The binder covers a patch of an acyl carrier protein from Bacillota where helices meet loops and acidic side chains lie among leucines and methionines.

The target sequence is: MFEKVCNMLGEQLGIPADSIRAEQEVVKDLGADSLDVVELMMALEDEYGITLPETDVENIKTVQDIVDMMNKLQK

The starting binder, an antibody Fv, is: VH: EVQLVESGGGLVQPGGSLRLSCAASGFSISNYRMHWVRQAPGKGLEWVASINTLDGSTYYADSVKGRFTISADTSKNTAYLQMNSLRAEDTAVYYCARFISLLRRSGGYWGQGTLVTVSS VL: DIQMTQSPSSLSASVGDRVTITCRASQSFNSAVAWYQQKPGKAPKLLIYSDTTLQSGVPSRFSGSRSGTDFTLTISSLQPEDFATYYCQQRYGKLYTFGQGTKVEIK

Modelled complex:
Amino acid sequence: MFEKVCNMLGEQLGIPADSIRAEQEVVKDLGADSLDVVELMMALEDEYGITLPETDVENIKTVQDIVDMMNKLQK
Amino acid sequence: EVQLVESGGGLVQPGGSLRLSCAASGFSISNYRMHWVRQAPGKGLEWVASINTLDGSTYYADSVKGRFTISADTSKNTAYLQMNSLRAEDTAVYYCARFISLLRRSGGYWGQGTLVTVSS
Amino acid sequence: DIQMTQSPSSLSASVGDRVTITCRASQSFNSAVAWYQQKPGKAPKLLIYSDTTLQSGVPSRFSGSRSGTDFTLTISSLQPEDFATYYCQQRYGKLYTFGQGTKVEIK
Repeated sequence: MFEKVCNMLGEQLGIPADSIRAEQEVVKDLGADSLDVVELMMALEDEYGITLPETDVENIKTVQDIVDMMNKLQK
Repeated sequence: EVQLVESGGGLVQPGGSLRLSCAASGFSISNYRMHWVRQAPGKGLEWVASINTLDGSTYYADSVKGRFTISADTSKNTAYLQMNSLRAEDTAVYYCARFISLLRRSGGYWGQGTLVTVSS
Repeated sequence: DIQMTQSPSSLSASVGDRVTITCRASQSFNSAVAWYQQKPGKAPKLLIYSDTTLQSGVPSRFSGSRSGTDFTLTISSLQPEDFATYYCQQRYGKLYTFGQGTKVEIK
């Protein structure tokens, strides 16, 4: 899951996926803007056939937060 | 069907101003990046500007920064390019575009372009 | 700023030829490359994005590849409708850059 999220973030933000660390904040550290986050969430919903809860999305700050959310919803 | 239709091109003198419009249909421009790309006669493509319609953030190529302003009116489903202090090198066909969304694998839509000629 | 140097600037080819067009980024690559086709008097048409992914409706004779800062568009067997100008595009942060174009002409 971590590798998958890093590949998606790397593609969306134009950064090397192998440079991304779990503790980095998606907006503050990786430079995502509001539209990058929306597109990432929509892509996750589309790929896994799920609806991401708004409250869980609002609590996301770090790369690990995304991974934890995805691991939780897949089970 | 997604369509982008540019308008507002024409002949203008150096130092003048012109406003281009990009009317979108088949999708709402809300929550997308809208782009302007220009092409001088016989030359290649040059990216000009973009707007994040969600938060209103704007970005410009160095060649137009301070002279051009991109904006959007989501109630009219239309993006705009205000061009001030025009120069001869701004002569081009101006395209409006919604670029591909890499993760969503959708987009890549362009209008037909509108010609701007800056000449005395 | 990252510059995209596209080569060759033009080439002549026959129907059925394998055609290769290269873009080189001036600095370390940060984002994926897209490829566009443009015919005279028309808007650009997206062919490939994310280096290798074909846009819907694009024939499989088009392919893209990446090696370091070198990006390649290949047409495996050129068809009459493929005579056009081709552009690479790269994103850097929120800014975009196009290569200068490659015109593919009839030999």

Residues are numbered sequentially along each chain, not by an antibody scheme. At the outset, heavy-chain Arg33 forms salt bridges with target Asp33 and Asp36, and light-chain Arg91 and Lys94 also pair with Asp36. Heavy-chain Leu103 rests against target Met8, Glu11, Gln12 and Leu40. All structures and changes in binding described here are computed, not measured in the laboratory. Each new design modifies the working design, the best found so far.

## Design 1

When heavy-chain Leu102 to Ala is put into the binder, predicted affinity holds about level. Alanine still touches target Glu11, suggesting that leucine's bulk is dispensable. Heavy-chain Arg104 gains a salt bridge to target Glu39, while light-chain Lys94 loses its bridge to target Asp36. The mutation is not kept.

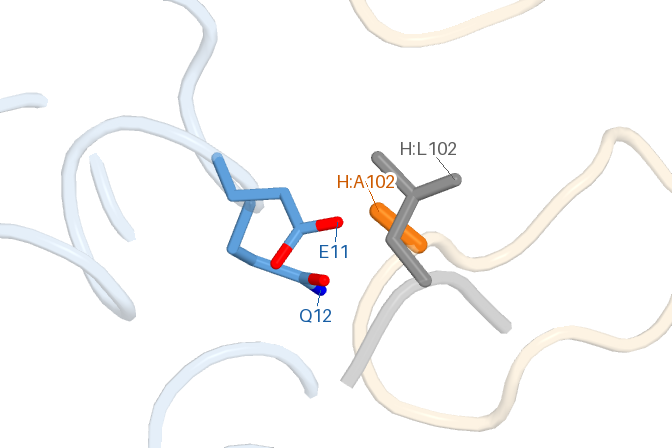
Heavy-chain Leu102 to Ala beside target Glu11 and Gln12, with the old side chain gray, the new one orange and target residues blue. Throughout, dashed lines are the polar contacts of just the one model drawn; the discussion ignores those that don't recur across predictions.

## Design 2

Heavy-chain Leu102 to Pro with light-chain Gly93 to Arg renders the binder more potent in the prediction. Proline preserves the contact with target Glu11. Where glycine had no stable partner, arginine hydrogen-bonds to the backbone of target Asp29, touches Leu30 and bonds backbone to backbone with Leu13. These additions may explain the gain, although neither mutation is isolated. Both enter the working design.

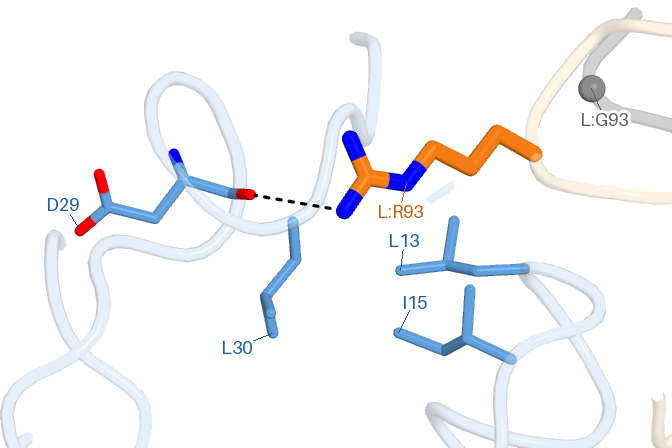
Light-chain Gly93 to Arg with target Leu13, Ile15, Asp29 and Leu30.

## Design 3

Predicted affinity for the variant with heavy-chain Arg33 to Phe and light-chain Ala32 to Leu goes down sharply. No reliable pose emerges, so the new contacts are unknown. Phenylalanine cannot replace arginine's salt bridges, and leucine might crowd target Glu11 and Gly14, which alanine only grazes.

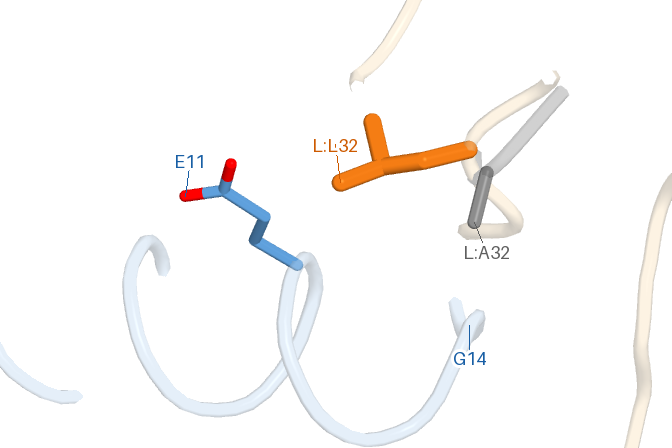
Light-chain Ala32 to Leu, overlaid on the earlier pose near target Glu11 and Gly14.

## Design 4

The predicted effect of heavy-chain Leu54 to Phe with light-chain Ser50 to Arg is negative. Phenylalanine touches target Ser34 as leucine did. Arginine replaces serine's hydrogen bond and packing against target Glu11 with a salt bridge, while heavy-chain Pro102 loses contact with that glutamate. Complementary charge may not compensate for a poorer fit.

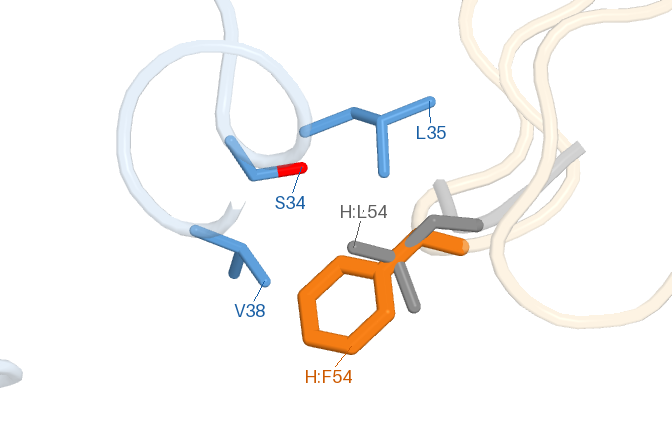
Heavy-chain Leu54 to Phe with target Ser34, Leu35 and Val38.

## Design 5

Should the binder carry light-chain Tyr92 to Gly, its affinity is expected to hold roughly steady. The ring's contact with target Ile15 disappears, as do hydrogen bonds from light-chain Arg91 and Arg93 to the backbone of target Glu11 and Leu13. These contacts appear to contribute little, but the working design retains tyrosine.

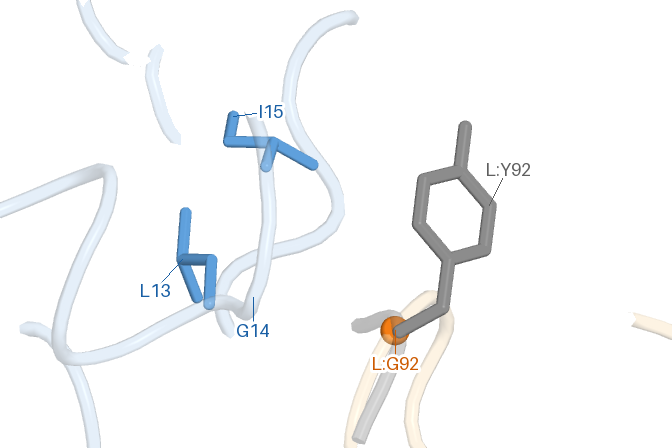
Light-chain Tyr92 to Gly with target Leu13, Gly14 and Ile15.

## Design 6

When heavy-chain Arg33 to Ala is introduced, predicted affinity falls steeply. Alanine loses the salt bridges to target Asp33 and Asp36 and scarcely reaches Leu35. This single mutation suggests that arginine anchors the interface, its positive tip meeting the aspartates while its long side chain lies against the leucine.

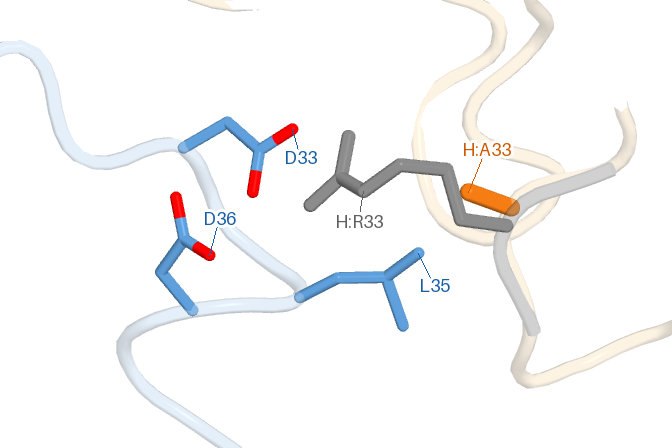
Heavy-chain Arg33 to Ala with target Asp33, Leu35 and Asp36.

## Design 7

Heavy-chain Pro102 to Leu with light-chain Ser31 to Gly renders the binder less potent, as modelled. Leucine still touches target Glu11, but glycine loses serine's faint contact with target Gly14, and light-chain Tyr92 parts from target Ile15. Both mutations allow more backbone freedom, so looser loops are a possible cause.

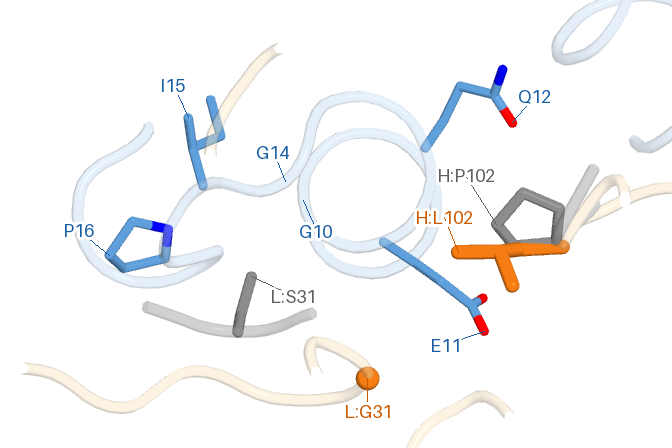
Heavy-chain Pro102 to Leu and light-chain Ser31 to Gly near target Glu11, Gly14 and Ile15.

## Design 8

Predicted affinity for the light-chain Lys94 to Gln variant goes up. Glutamine keeps the hydrogen bond to the backbone of target Gly31 and the contact with Asp33, and exchanges the salt bridge to Asp36 for a hydrogen bond. Light-chain Arg91 regains its bridge to that aspartate. A neutral donor plausibly relieves crowding among the positive charges there. This becomes the working design.

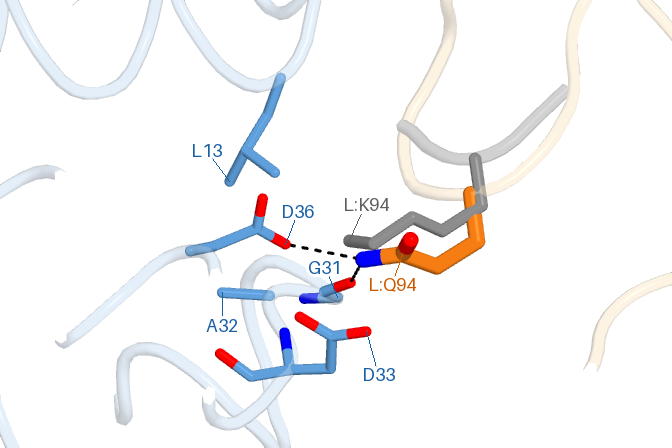
Light-chain Lys94 to Gln with target Gly31, Asp33 and Asp36.

## Design 9

The computed effect of light-chain Phe29 to Met on binding is essentially neutral. Phenylalanine rests on target Pro16, whereas methionine only brushes Gly14, Ile15 and Pro16. The aromatic contact seems to add little, and the working design is unchanged.

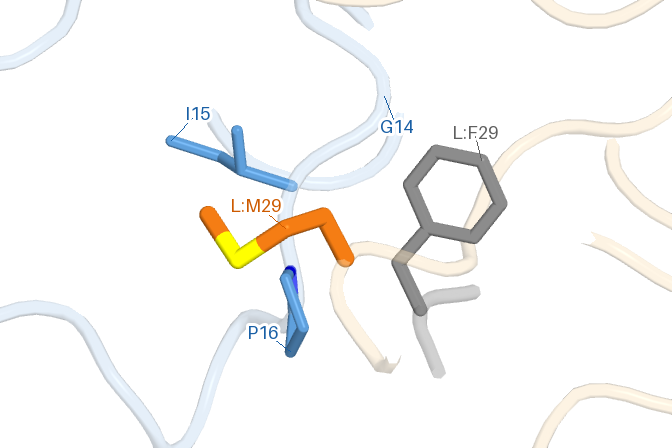
Light-chain Phe29 to Met with target Gly14, Ile15 and Pro16.

## Design 10

Should the binder carry heavy-chain Arg104 to Gln and light-chain Ser50 to Pro, its affinity is predicted to fall greatly. Glutamine still touches target Glu39 but loses the salt bridge and the contact with Met42. Proline, lacking serine's hydroxyl, gives up target Glu11. Either loss could be responsible.

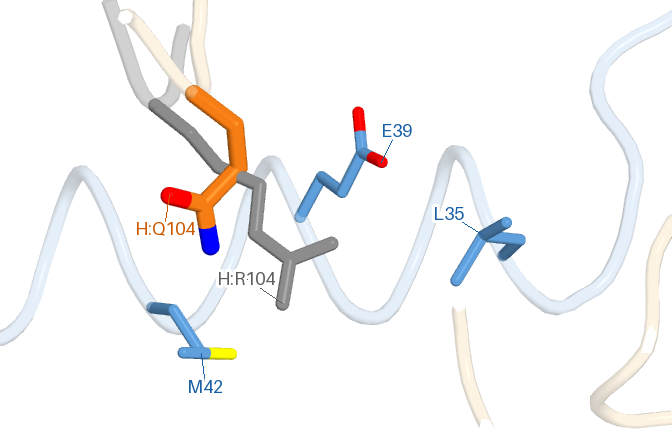
Heavy-chain Arg104 to Gln with target Leu35, Glu39 and Met42.

## Design 11

When heavy-chain Arg104 to Pro is put in alone, predicted affinity drops sharply. The contacts with target Glu39 and Met42 vanish, the pose shifts, and heavy-chain Leu103 leaves target Leu40. Besides removing a charge, proline may distort the loop.

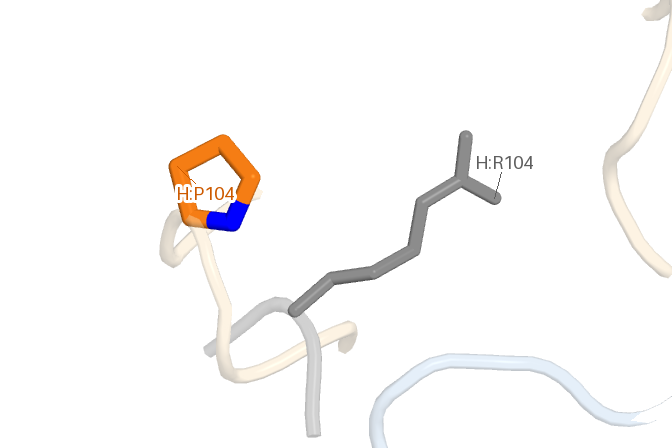
Heavy-chain Arg104 to Pro, with the old binder overlaid on the new pose.

## Design 12

Heavy-chain Arg104 to Phe with light-chain Asn30 to Phe renders the binder far less potent in the prediction. The pose is too uncertain for contacts to explain this. Chemically, phenylalanine can reproduce neither arginine's bridge to target Glu39 nor the hydrogen bonding of asparagine, which engages the backbone of target Ile15.

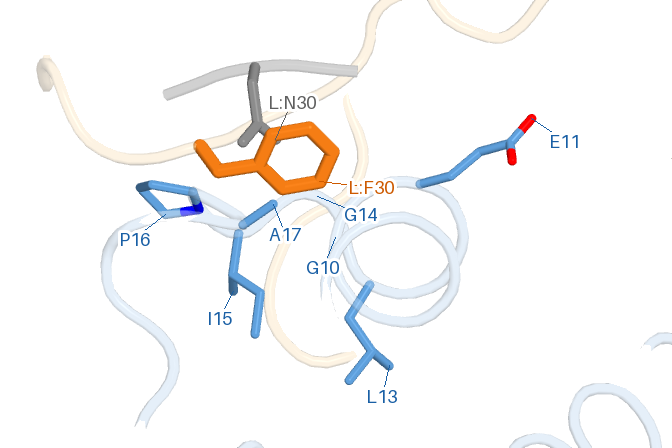
Light-chain Asn30 to Phe, overlaid on the earlier pose near target Gly14, Ile15 and Pro16.

## Design 13

Predicted affinity for the variant with heavy-chain Arg33 to Lys and Asp55 to Gln goes far down. Lysine still bridges target Asp33 and Asp36 but loses Leu35. Glutamine bonds to the backbone of target Asp29 instead of to Ser34, and the binder sits differently. Preserving the salt bridges is apparently insufficient, although either mutation could drive the change.

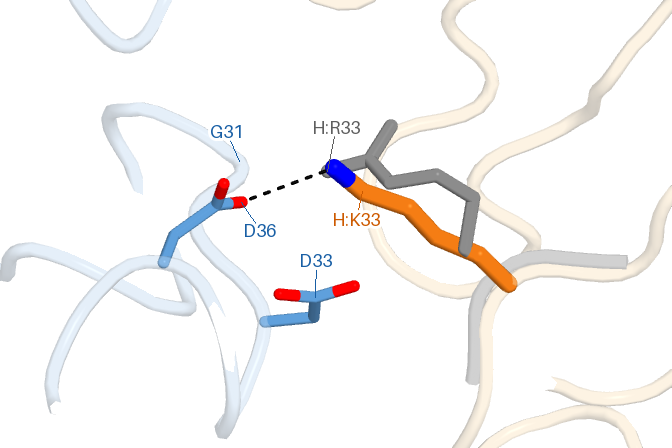
Heavy-chain Arg33 to Lys near target Gly31, Asp33 and Asp36, with the old binder overlaid on the new pose.

## Design 14

The predicted effect of heavy-chain Asp55 to Ser is about neutral. Serine maintains the hydrogen bond to target Ser34, suggesting that a short polar side chain suffices, charged or not. Aspartate stays in the working design.

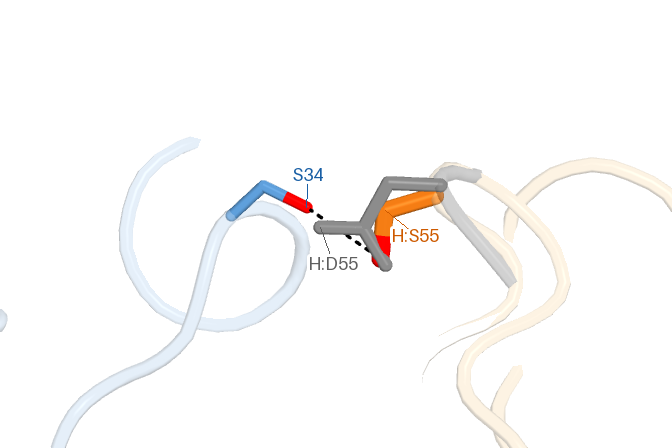
Heavy-chain Asp55 to Ser with target Ser34.

## Design 15

Should the binder carry heavy-chain Arg33 to Glu and Arg104 to His, its affinity is expected to fall steeply. Glutamate places a negative charge beside target Asp33, probably turning attraction into repulsion. Histidine touches target Glu39, Met42 and Ala43 and bonds to the Glu39 backbone, but forms no salt bridge.

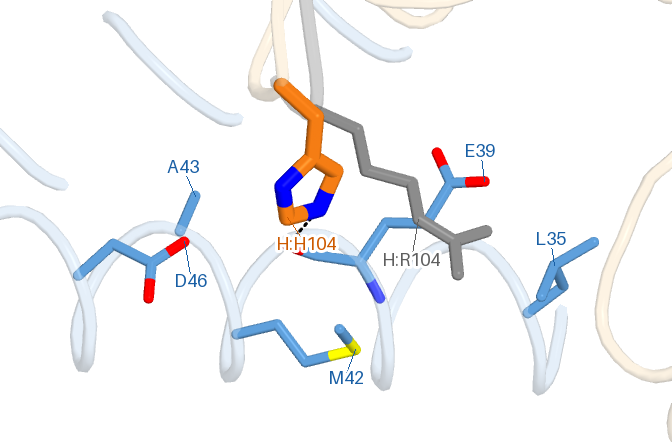
Heavy-chain Arg104 to His with target Glu39, Met42 and Ala43.

## Design 16

When heavy-chain Tyr32 to Ile and Asn52 to Leu are introduced, predicted affinity falls a long way. Isoleucine, like tyrosine, hardly meets target Leu35. Leucine preserves asparagine's packing but loses its hydrogen bonds to target Asp33 and Ser34, and heavy-chain Tyr59 also releases that aspartate. The lost polar network is the likelier cause.

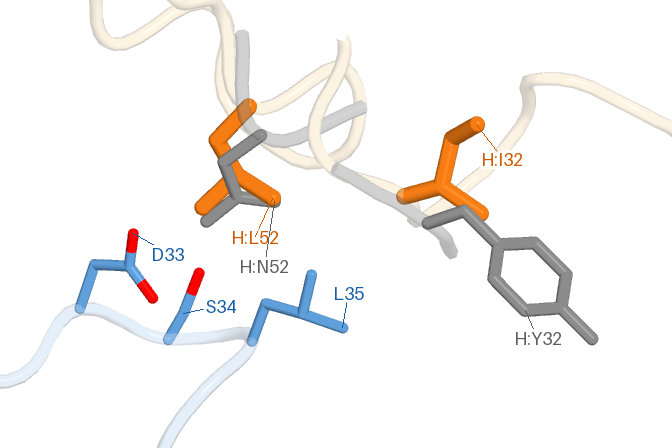
Heavy-chain Asn52 to Leu and Tyr32 to Ile with target Asp33, Ser34 and Leu35.

## Design 17

Light-chain Asn30 to Tyr with light-chain Ser50 to His renders the binder less potent, as computed. Tyrosine stays against target Pro16 but loses the hydrogen bond to the Ile15 backbone, while histidine only skims target Glu11. Larger rings seem poor substitutes for these compact hydrogen-bonding residues.

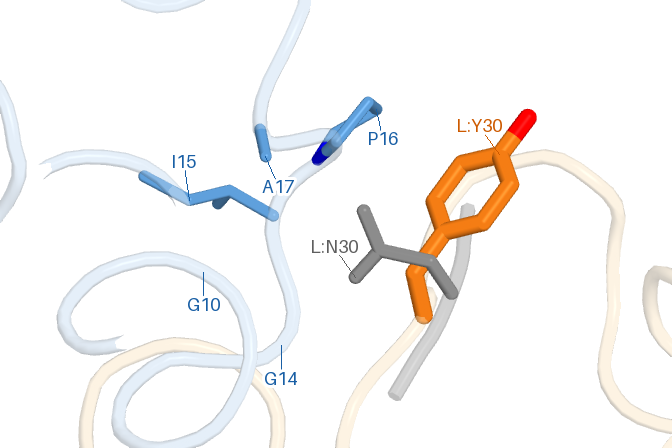
Light-chain Asn30 to Tyr with target Gly14, Ile15 and Pro16.

## What the target favors

Design 8 is the best overall, with predicted binding far better than at the start. It carries heavy-chain Leu102 to Pro and light-chain Gly93 to Arg and Lys94 to Gln.

Its sequence is: VH: EVQLVESGGGLVQPGGSLRLSCAASGFSISNYRMHWVRQAPGKGLEWVASINTLDGSTYYADSVKGRFTISADTSKNTAYLQMNSLRAEDTAVYYCARFISPLRRSGGYWGQGTLVTVSS VL: DIQMTQSPSSLSASVGDRVTITCRASQSFNSAVAWYQQKPGKAPKLLIYSDTTLQSGVPSRFSGSRSGTDFTLTISSLQPEDFATYYCQQRYRQLYTFGQGTKVEIK

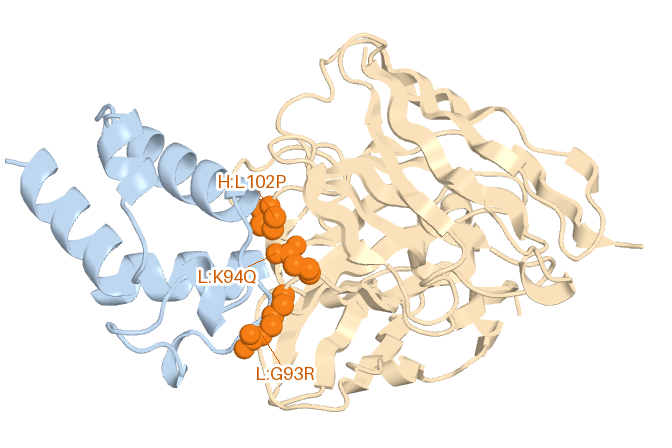
The final complex, with the target pale blue, the binder pale orange and side chains that differ from the start as orange spheres.

The predictions favor arginines at heavy-chain positions 33 and 104, each combining salt bridging with nonpolar contact: the first with target Asp33, Asp36 and Leu35, the second with Glu39 and Met42. Heavy-chain Leu103 supplies hydrophobic packing, though it is never varied. Compact hydrogen-bonding side chains appear preferred at heavy-chain 52 and light-chain 30 and 50, on the evidence of paired mutations.

Near target Asp36, the predictions prefer neutral glutamine to lysine at light-chain 94, and they favor light-chain Arg93 together with heavy-chain Pro102. Light-chain 29 and 92 tolerate losing their rings, and heavy-chain 55 accepts serine. The changes to avoid are replacing either anchoring arginine, placing negative charge at heavy-chain 33, and exchanging short polar contacts for bulkier side chains.